# A nanobody against a Bradyrhizobium thermonuclease family protein

An aspartate sits between an arginine and a glutamine on a strand of the target, a thermonuclease family protein from Bradyrhizobium, facing the nanobody's binding loops (CDRs). However plausible, all structures and outcomes here are computed, not measured.

Target: MTRLSTAFILGILLSEPLAAAENIVGRASVVDGDTVEVHGTRIRLWGIDAPESDQLCRGGDSELYRCGQKAATALAGILYAIPRPLTCIPRDQDKYGRVVAECKLGDPGPDIAHWMVSHGYALDWPQYSSGRYAQAQRRAENASVGMWAGSFVEPRRYRSCVKAGGRPSQCSDLQPSGSRGRTGRVNSWLREGNQSGEIK

Starting binder: EVQLVESGGGLVQAGGSLRLFCAASGFTVSDYMMAWLRQAPGKRREWVALILTNGRAFYAKSVKDRFTISRDNAKNTVSLQMNSLKPEDTAIYFCAKSNGGDIFKSGSWGQGTQVTVSS

The predicted pose of the binder on its target:
């Protein structure tokens, strides 16, 4: 009779200590256009870079809009439209302690980073992604969707400007002269600071 | 020079347990995300468990509730306690250090230790 009592006690004890392991699979809330939170764990979406929460862009009409908030809203929209838990494959940890991960809505399911880039809400970050999202980005640019409908400052340049003491409005409007009205070209601007590749 | 040496693998019956060890040299394990990866015959290498610099751990769904990653900062080691082993856990297990970006691409890992789970 003691055998049954021992089995119950042992089973209960083994179940409770491992509940914390659920942290990478679950429903997510949006922090910003490339950051989500799952069970109190902040997850930076691997391989992409979205406009910062307070960043502005210019639309096709050259009017300012809150592209950072629009990116976050779009991410929230896809997370709620597909009512499946995120399944994330961790790739790294950044200097802020966030897990950097590749995340899908379900298993199988859409890669949410790919979706964000395909709709022009984020950029491929080839230093980390090895160009994983470069084709999705080219398609978004060619289709003039999202940020590609107008002009924008690359989020990395925006962050550098703010870190140097610039205001969000100033740092959102660093257009190079001579552009054909599309100043979202990011290639030459990315290579200057080259090696850190730090994720915000 | 960064070196990672895995040990503690072997043959075990289904339902059994093993503890893997990773001896690290050339760096301090608590300064980096550390992970256990595995590669089964004919399959791609996959992550199993990871431990962040703050000590928080995460697990793949297939090993959740059965495996525990830990580290010993005084010995500069990482370990993996594997309980309730199944035949599908048969693989070469690698200890990995993150170098930034993508642990599968730019990480450092050792030669691995074989774990074989018989039915």
């Amino acid at each position: 009779m003691t055998r049954l009592s021992t089995a119950f006690i042992l089973g209960i004890l083994l179940s409770e200590p491992l509940a914390a392991a659920e942290n990478i699979v679950g429903r997510a809330s949006v922090v910003d256009g490339d950051t989500v939170e799952v069970h109190g764990t902040r997850i930076r979406l691997w391989g992409i870079d979205a406009p910062e929460s307070d960043q502005l862009c210019r639309g096709g009409d050259s009017e300012l809009y809150r592209c950072g908030q629009k990116a976050a809203t779009a991410l929230a929209g896809i997370l709620y439209a597909i009512p499946r838990p995120l399944t994330c494959i961790p790739r790294d940890q950044d200097k802020y302690g966030r897990v950097v991960a590749e995340c899908k809505l379900g298993d199988p399911g859409p890669d949410i980073a790919h979706w964000m880039v395909s709709h022009g809400y984020a950029l491929d970050w080839p230093q980390y992604s090895s160009g994983r999202y470069a084709q999705a980005q080219r398609r978004a640019e060619n289709a003039s969707v999202g940020m590609w409908a107008g002009s924008f400052v690359e989020p990395r340049r925006y962050r550098s400007c703010v870190k140097a003491g610039g205001r969000p409005s100033q740092c959102s409007d660093l257009q190079p002269s001579g552009s054909r009205g599309r100043t979202g070209r990011v290639n030459s601007w990315l290579r200057e600071g080259n090696q850190s590749g730090e994720i915000k | 020079e960064v070196q990672l040496v895995e040990s503690g693998g072997g043959l075990v019956q289904a339902g059994g347990s093993l503890r893997l060890f990773c001896a690290a040299s050339g760096f301090t394990v608590s300064d980096y995300m550390m992970a256990w990866l595995r590669q089964a015959p004919g399959k791609r290498r996959e992550w199993v468990a990871l431990i962040l610099t703050n000590g928080r751990a995460f697990y793949a769904k297939s090993v959740k509730d059965r495996f525990t990653i830990s580290r010993d900062n005084a010995k500069n080691t990482v370990s993996l306690q594997m309980n309730s082993l199944k035949p599908e856990d048969t693989a070469i297990y690698f200890c990995a250090k993150s170098n930034g970006g993508d642990i599968f691409k730019s990480g450092s890992w050792g030669q691995g230790t074989q774990v074989t789970v018989s039915s």

Numbering is sequential along each chain rather than by antibody convention. Every replacement is made in the working design, the best binder so far.

## CDR2 and CDR3 at the target surface

Problem 1. Is binding predicted to worsen after phenylalanine 58 to tryptophan and aspartate 102 to threonine?

Solution. Yes, greatly. Binder Phe58 rests against target Asn23, Ile24 and Val99, while binder Asp102 forms a salt bridge with target Arg91. The variant cannot be reliably placed; added bulk, lost charge or both may be responsible.

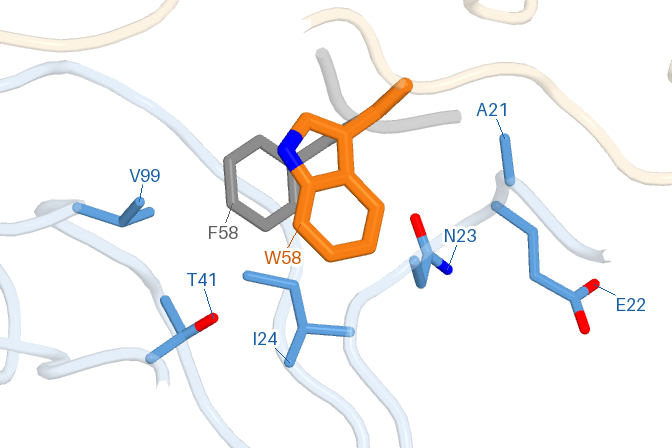
Phenylalanine 58 to tryptophan near target Asn23, Ile24 and Val99, with the old side chain gray, the new orange and target residues blue. Throughout, dashed lines are the polar contacts of just the one model drawn; the text goes by what most predictions agree on, which may be fewer bonds.

Problem 2. Suppose arginine 56 to leucine and phenylalanine 58 to glutamine were present. Would the modelled binder become poorer?

Solution. Yes, far poorer, and its position is uncertain. Leucine cannot reproduce the arginine's hydrogen bond to target Thr41, and polar glutamine may suit target Ile24 badly.

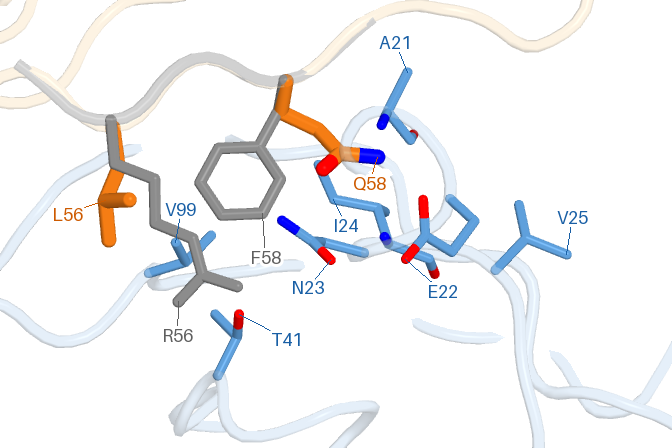
Arginine 56 to leucine and phenylalanine 58 to glutamine, overlaid on the earlier pose near target Ile24 and Thr41.

Problem 3. Does leucine 52 to methionine leave predicted binding better or worse?

Solution. Neither; it looks about equal, so the starting design stays. Methionine keeps the leucine's contact with target Gln93 and reaches target Val99. The pose shifts and binder Asp102 meets target Trp46, without evident benefit.

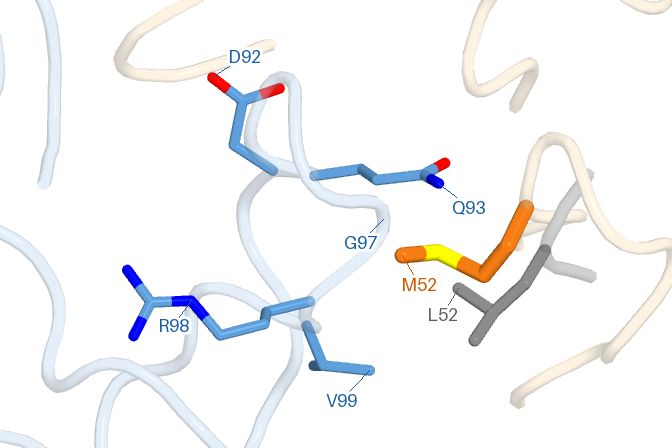
Leucine 52 to methionine near target Gln93 and Val99.

Problem 4. Would arginine 56 to lysine with alanine 57 to threonine likely compromise the binder's hold?

Solution. Unlikely; the predicted hold tightens, and both enter the working design. Lysine preserves the positive charge and the hydrogen bond to target Thr41. Threonine grazes target loop residues Ala20, Ala21 and Glu22, where alanine has no consistent contact. Neither replacement can be credited alone.

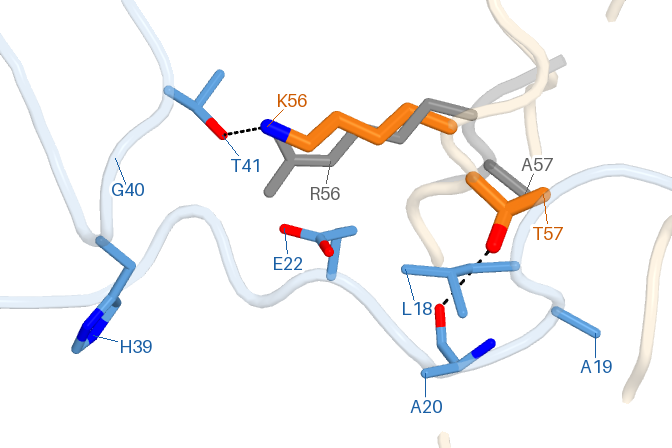
Arginine 56 to lysine and alanine 57 to threonine near target Ala20, Glu22 and Thr41.

## The loops along the target strand

Problem 5. Is glycine 101 to lysine predicted to improve on the working design?

Solution. Yes, and it is carried forward. Position 101 keeps its backbone hydrogen bond to target Asp92, loses that to target Trp46, and now leans on target Tyr128, whose ring plausibly suits lysine's long chain. The backbones of binder Asn99, Asp102 and Ile103 gain bonds to Asp92. These gains apparently outweigh lost contacts from binder Phe58, Ser98 and Lys105 to target Val99, Asp92 and Ser130, respectively.

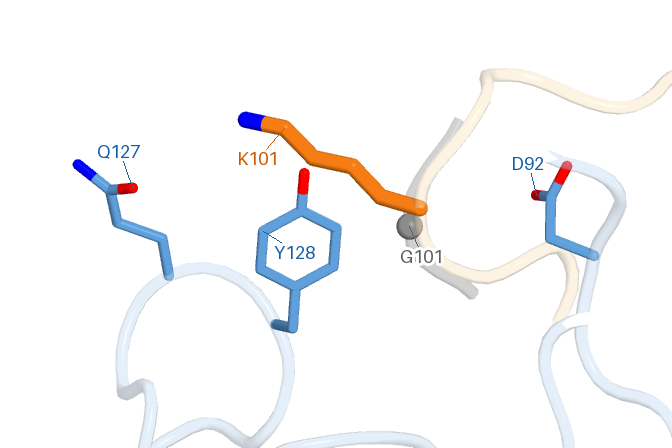
Glycine 101 to lysine near target Asp92 and Tyr128.

Problem 6. Is computed binding worse after isoleucine 103 to valine and serine 106 to lysine?

Solution. No, it is better, and both are kept. The smaller valine gives up packing against target Arg91 but retains backbone hydrogen bonds to target Arg91 and Asp92. Binder Ser98 gains bonds to Asp92 and the backbone of target Gln93. Neither residue at 106 steadily touches the target, though either replacement could contribute.

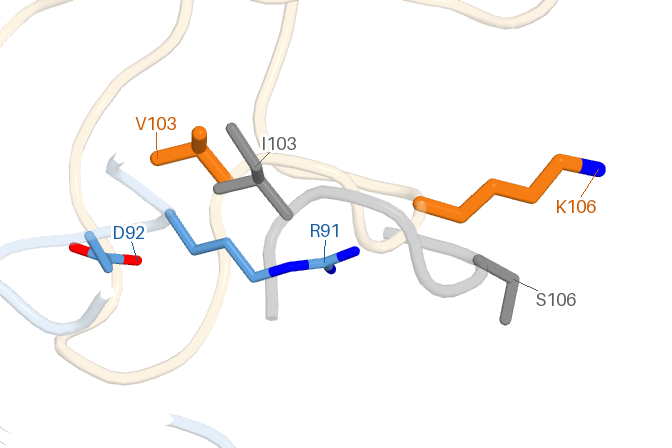
Isoleucine 103 to valine and serine 106 to lysine, with target Arg91 and Asp92.

Problem 7. Suppose serine 98 to histidine were present. Would we expect a poorer binder?

Solution. Yes, a much poorer one, with no dependable placement. A histidine ring probably cannot fit where serine's small hydroxyl bonds to target Asp92 and Gln93.

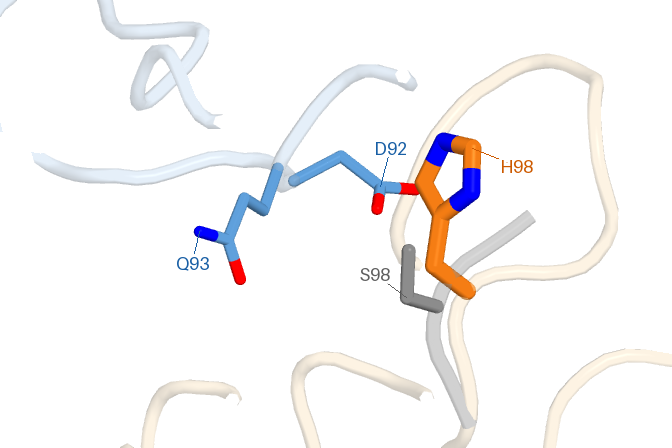
Serine 98 to histidine, overlaid on the earlier pose near target Asp92 and Gln93.

Problem 8. Tell me whether lysine 56 to asparagine with valine 103 to tryptophan leaves predicted binding better or worse.

Solution. Far worse, with the arrangement unresolved. Shorter asparagine may miss the lysine's hydrogen bonds to target His39 and Thr41, or bulky tryptophan may disturb position 103's backbone pairing with target Arg91.

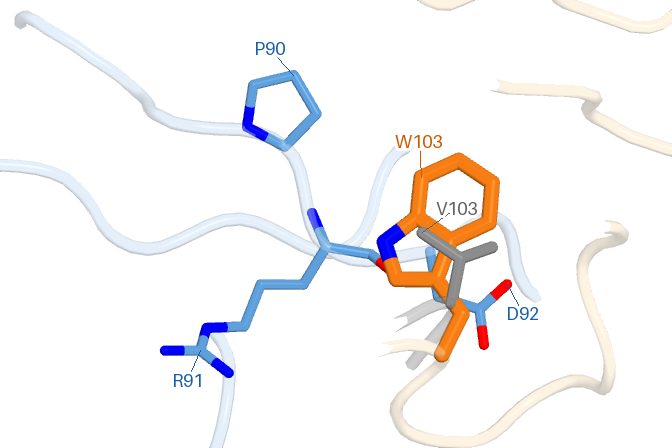
Valine 103 to tryptophan near target Pro90, Arg91 and Asp92.

Problem 9. Would methionine 33 to serine likely compromise the hold?

Solution. Yes, the modelled hold weakens. This CDR1 methionine lies against target Asp92 and Gln93, whereas serine reaches only Gln93. New packing of binder Val103 against Asp92 apparently does not compensate.

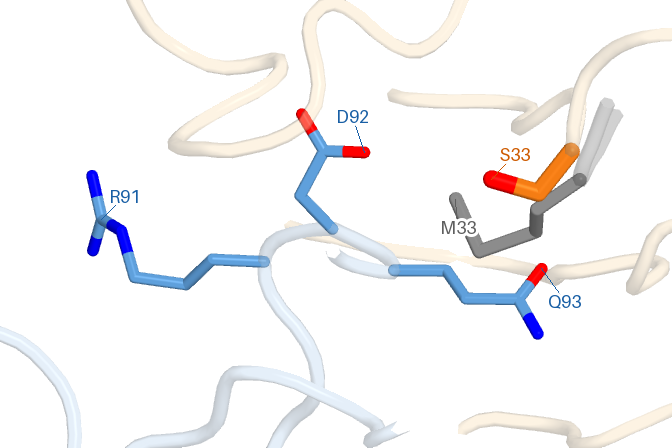
Methionine 33 to serine near target Asp92 and Gln93.

## CDR3 around target Arg91 and Asp92

Problem 10. Is asparagine 99 to alanine a predicted improvement?

Solution. No, a large step backward, with no trustworthy pose. The asparagine bonds to target Asp92 through its backbone, which alanine shares, so the contacts do not explain this result.

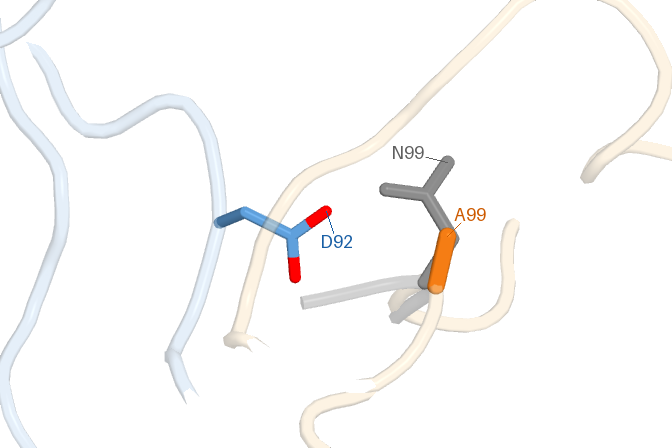
Asparagine 99 to alanine, overlaid on the earlier pose near target Asp92.

Problem 11. Is the binder expected to be worse after glycine 100 to lysine?

Solution. Yes, far worse, and its placement is unclear. The glycine's backbone bonds to target Asp92, perhaps in a shape or space that tolerates no side chain.

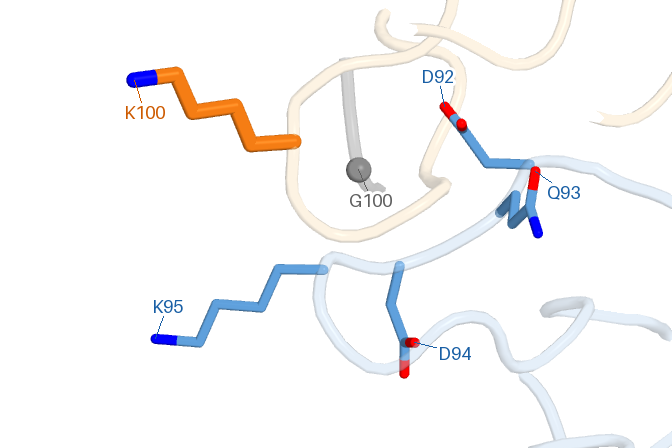
Glycine 100 to lysine, overlaid on the earlier pose near target Asp92 and Asp94.

Problem 12. Suppose glycine 100 to serine and lysine 105 to arginine were present. Would predicted binding become poorer?

Solution. Yes, much poorer, without a settled pose. The glycine bonds to target Asp92, and the lysine to the backbone of target Gln127. Even serine may be too large at 100, but the arginine could also be responsible.

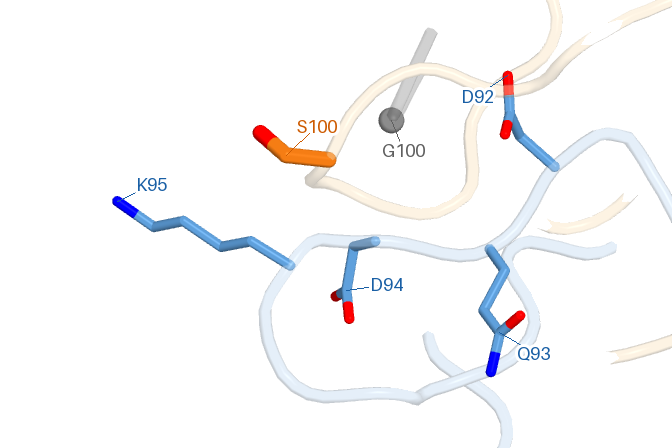
Glycine 100 to serine, overlaid on the earlier pose near target Asp92 and Asp94.

Problem 13. Does aspartate 102 to serine leave computed binding better or worse?

Solution. Far worse. Serine keeps the backbone bond to target Asp92 but loses the packing and salt bridge with target Arg91, suggesting that this charge pair matters. Binder Leu52 also leaves target Val99. New contacts from binder Trp47, Tyr59 and Lys61 to target Ile89, Ala20 and Asp107, respectively, do not rescue the variant.

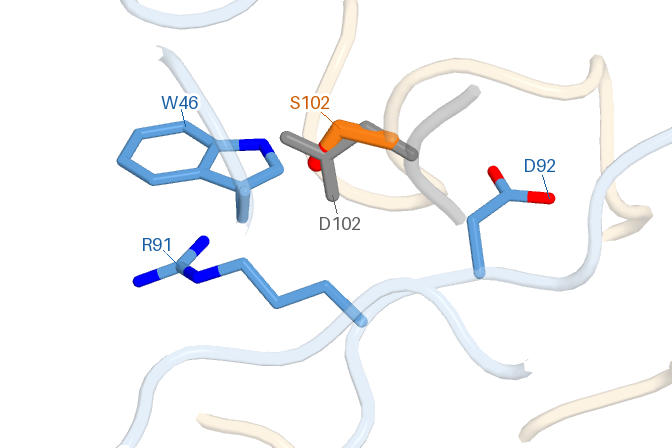
Aspartate 102 to serine near target Arg91 and Asp92.

Problem 14. Would aspartate 102 to lysine likely compromise the hold?

Solution. Yes, severely in the prediction, which yields no reliable complex. Reversing the charge rules out the salt bridge and probably repels target Arg91.

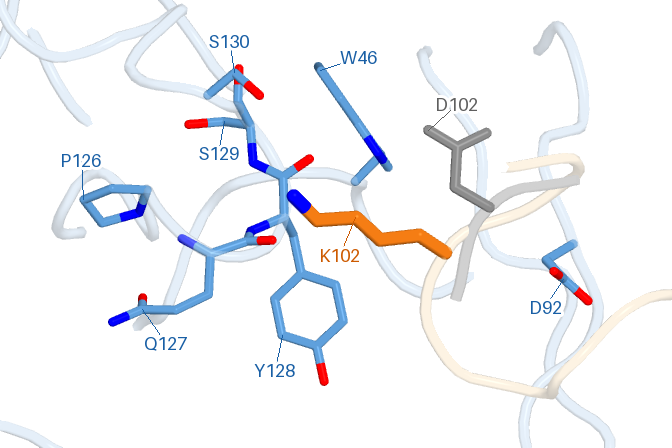
Aspartate 102 to lysine, overlaid on the earlier pose near target Trp46, Asp92 and Tyr128.

## CDR2 beside target Ile24 and Gln93

Problem 15. Is threonine 53 to asparagine with phenylalanine 58 to leucine predicted to be an improvement?

Solution. No, roughly equal, so the working design stays. Asparagine keeps the backbone bond to target Gln93 and adds a side-chain bond. Leucine retains the contact with target Ile24 and adds target Asn23, while binder Lys101 gains a backbone bond to target Trp46. In this pairing, an aromatic ring at 58 seems dispensable.

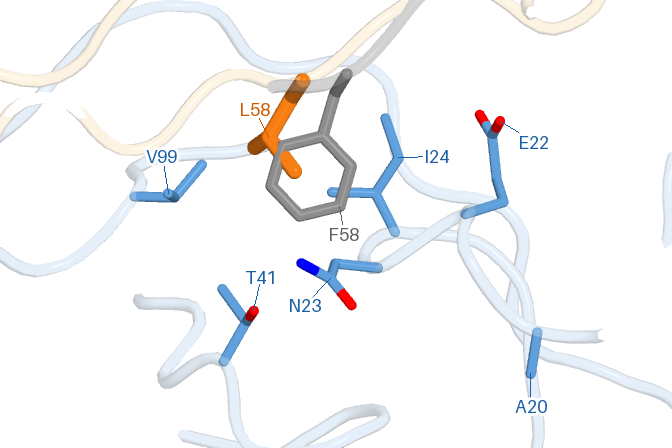
Phenylalanine 58 to leucine near target Asn23 and Ile24.

## The whole interface

The best design combines arginine 56 to lysine, alanine 57 to threonine, glycine 101 to lysine, isoleucine 103 to valine and serine 106 to lysine. It is predicted to bind far better than the start, with a confidently modelled interface.

Final binder: EVQLVESGGGLVQAGGSLRLFCAASGFTVSDYMMAWLRQAPGKRREWVALILTNGKTFYAKSVKDRFTISRDNAKNTVSLQMNSLKPEDTAIYFCAKSNGKDVFKKGSWGQGTQVTVSS

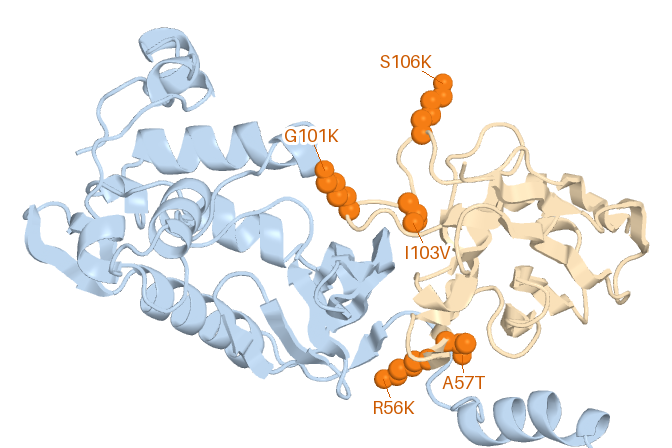
The final complex, with the target pale blue, the binder pale orange and side chains that differ from the start as orange spheres.

The predictions favor a CDR3 whose backbone, from 99 through 103, cradles target Asp92 in hydrogen bonds. In that loop they prefer small, polar Ser98, Asn99, Gly100, a long Lys101 against target Tyr128, acidic Asp102 against target Arg91, and a compact hydrophobic residue at 103.

Elsewhere on the binder, they favor methionine's reach at 33, a long hydrogen-bond donor at 56 for target Thr41, and hydrophobic residues at 52 and 58 against target Gln93 and Ile24. They argue against bulk at 98 or 100, trimming 33 or 99, and removing or reversing the charge at 102.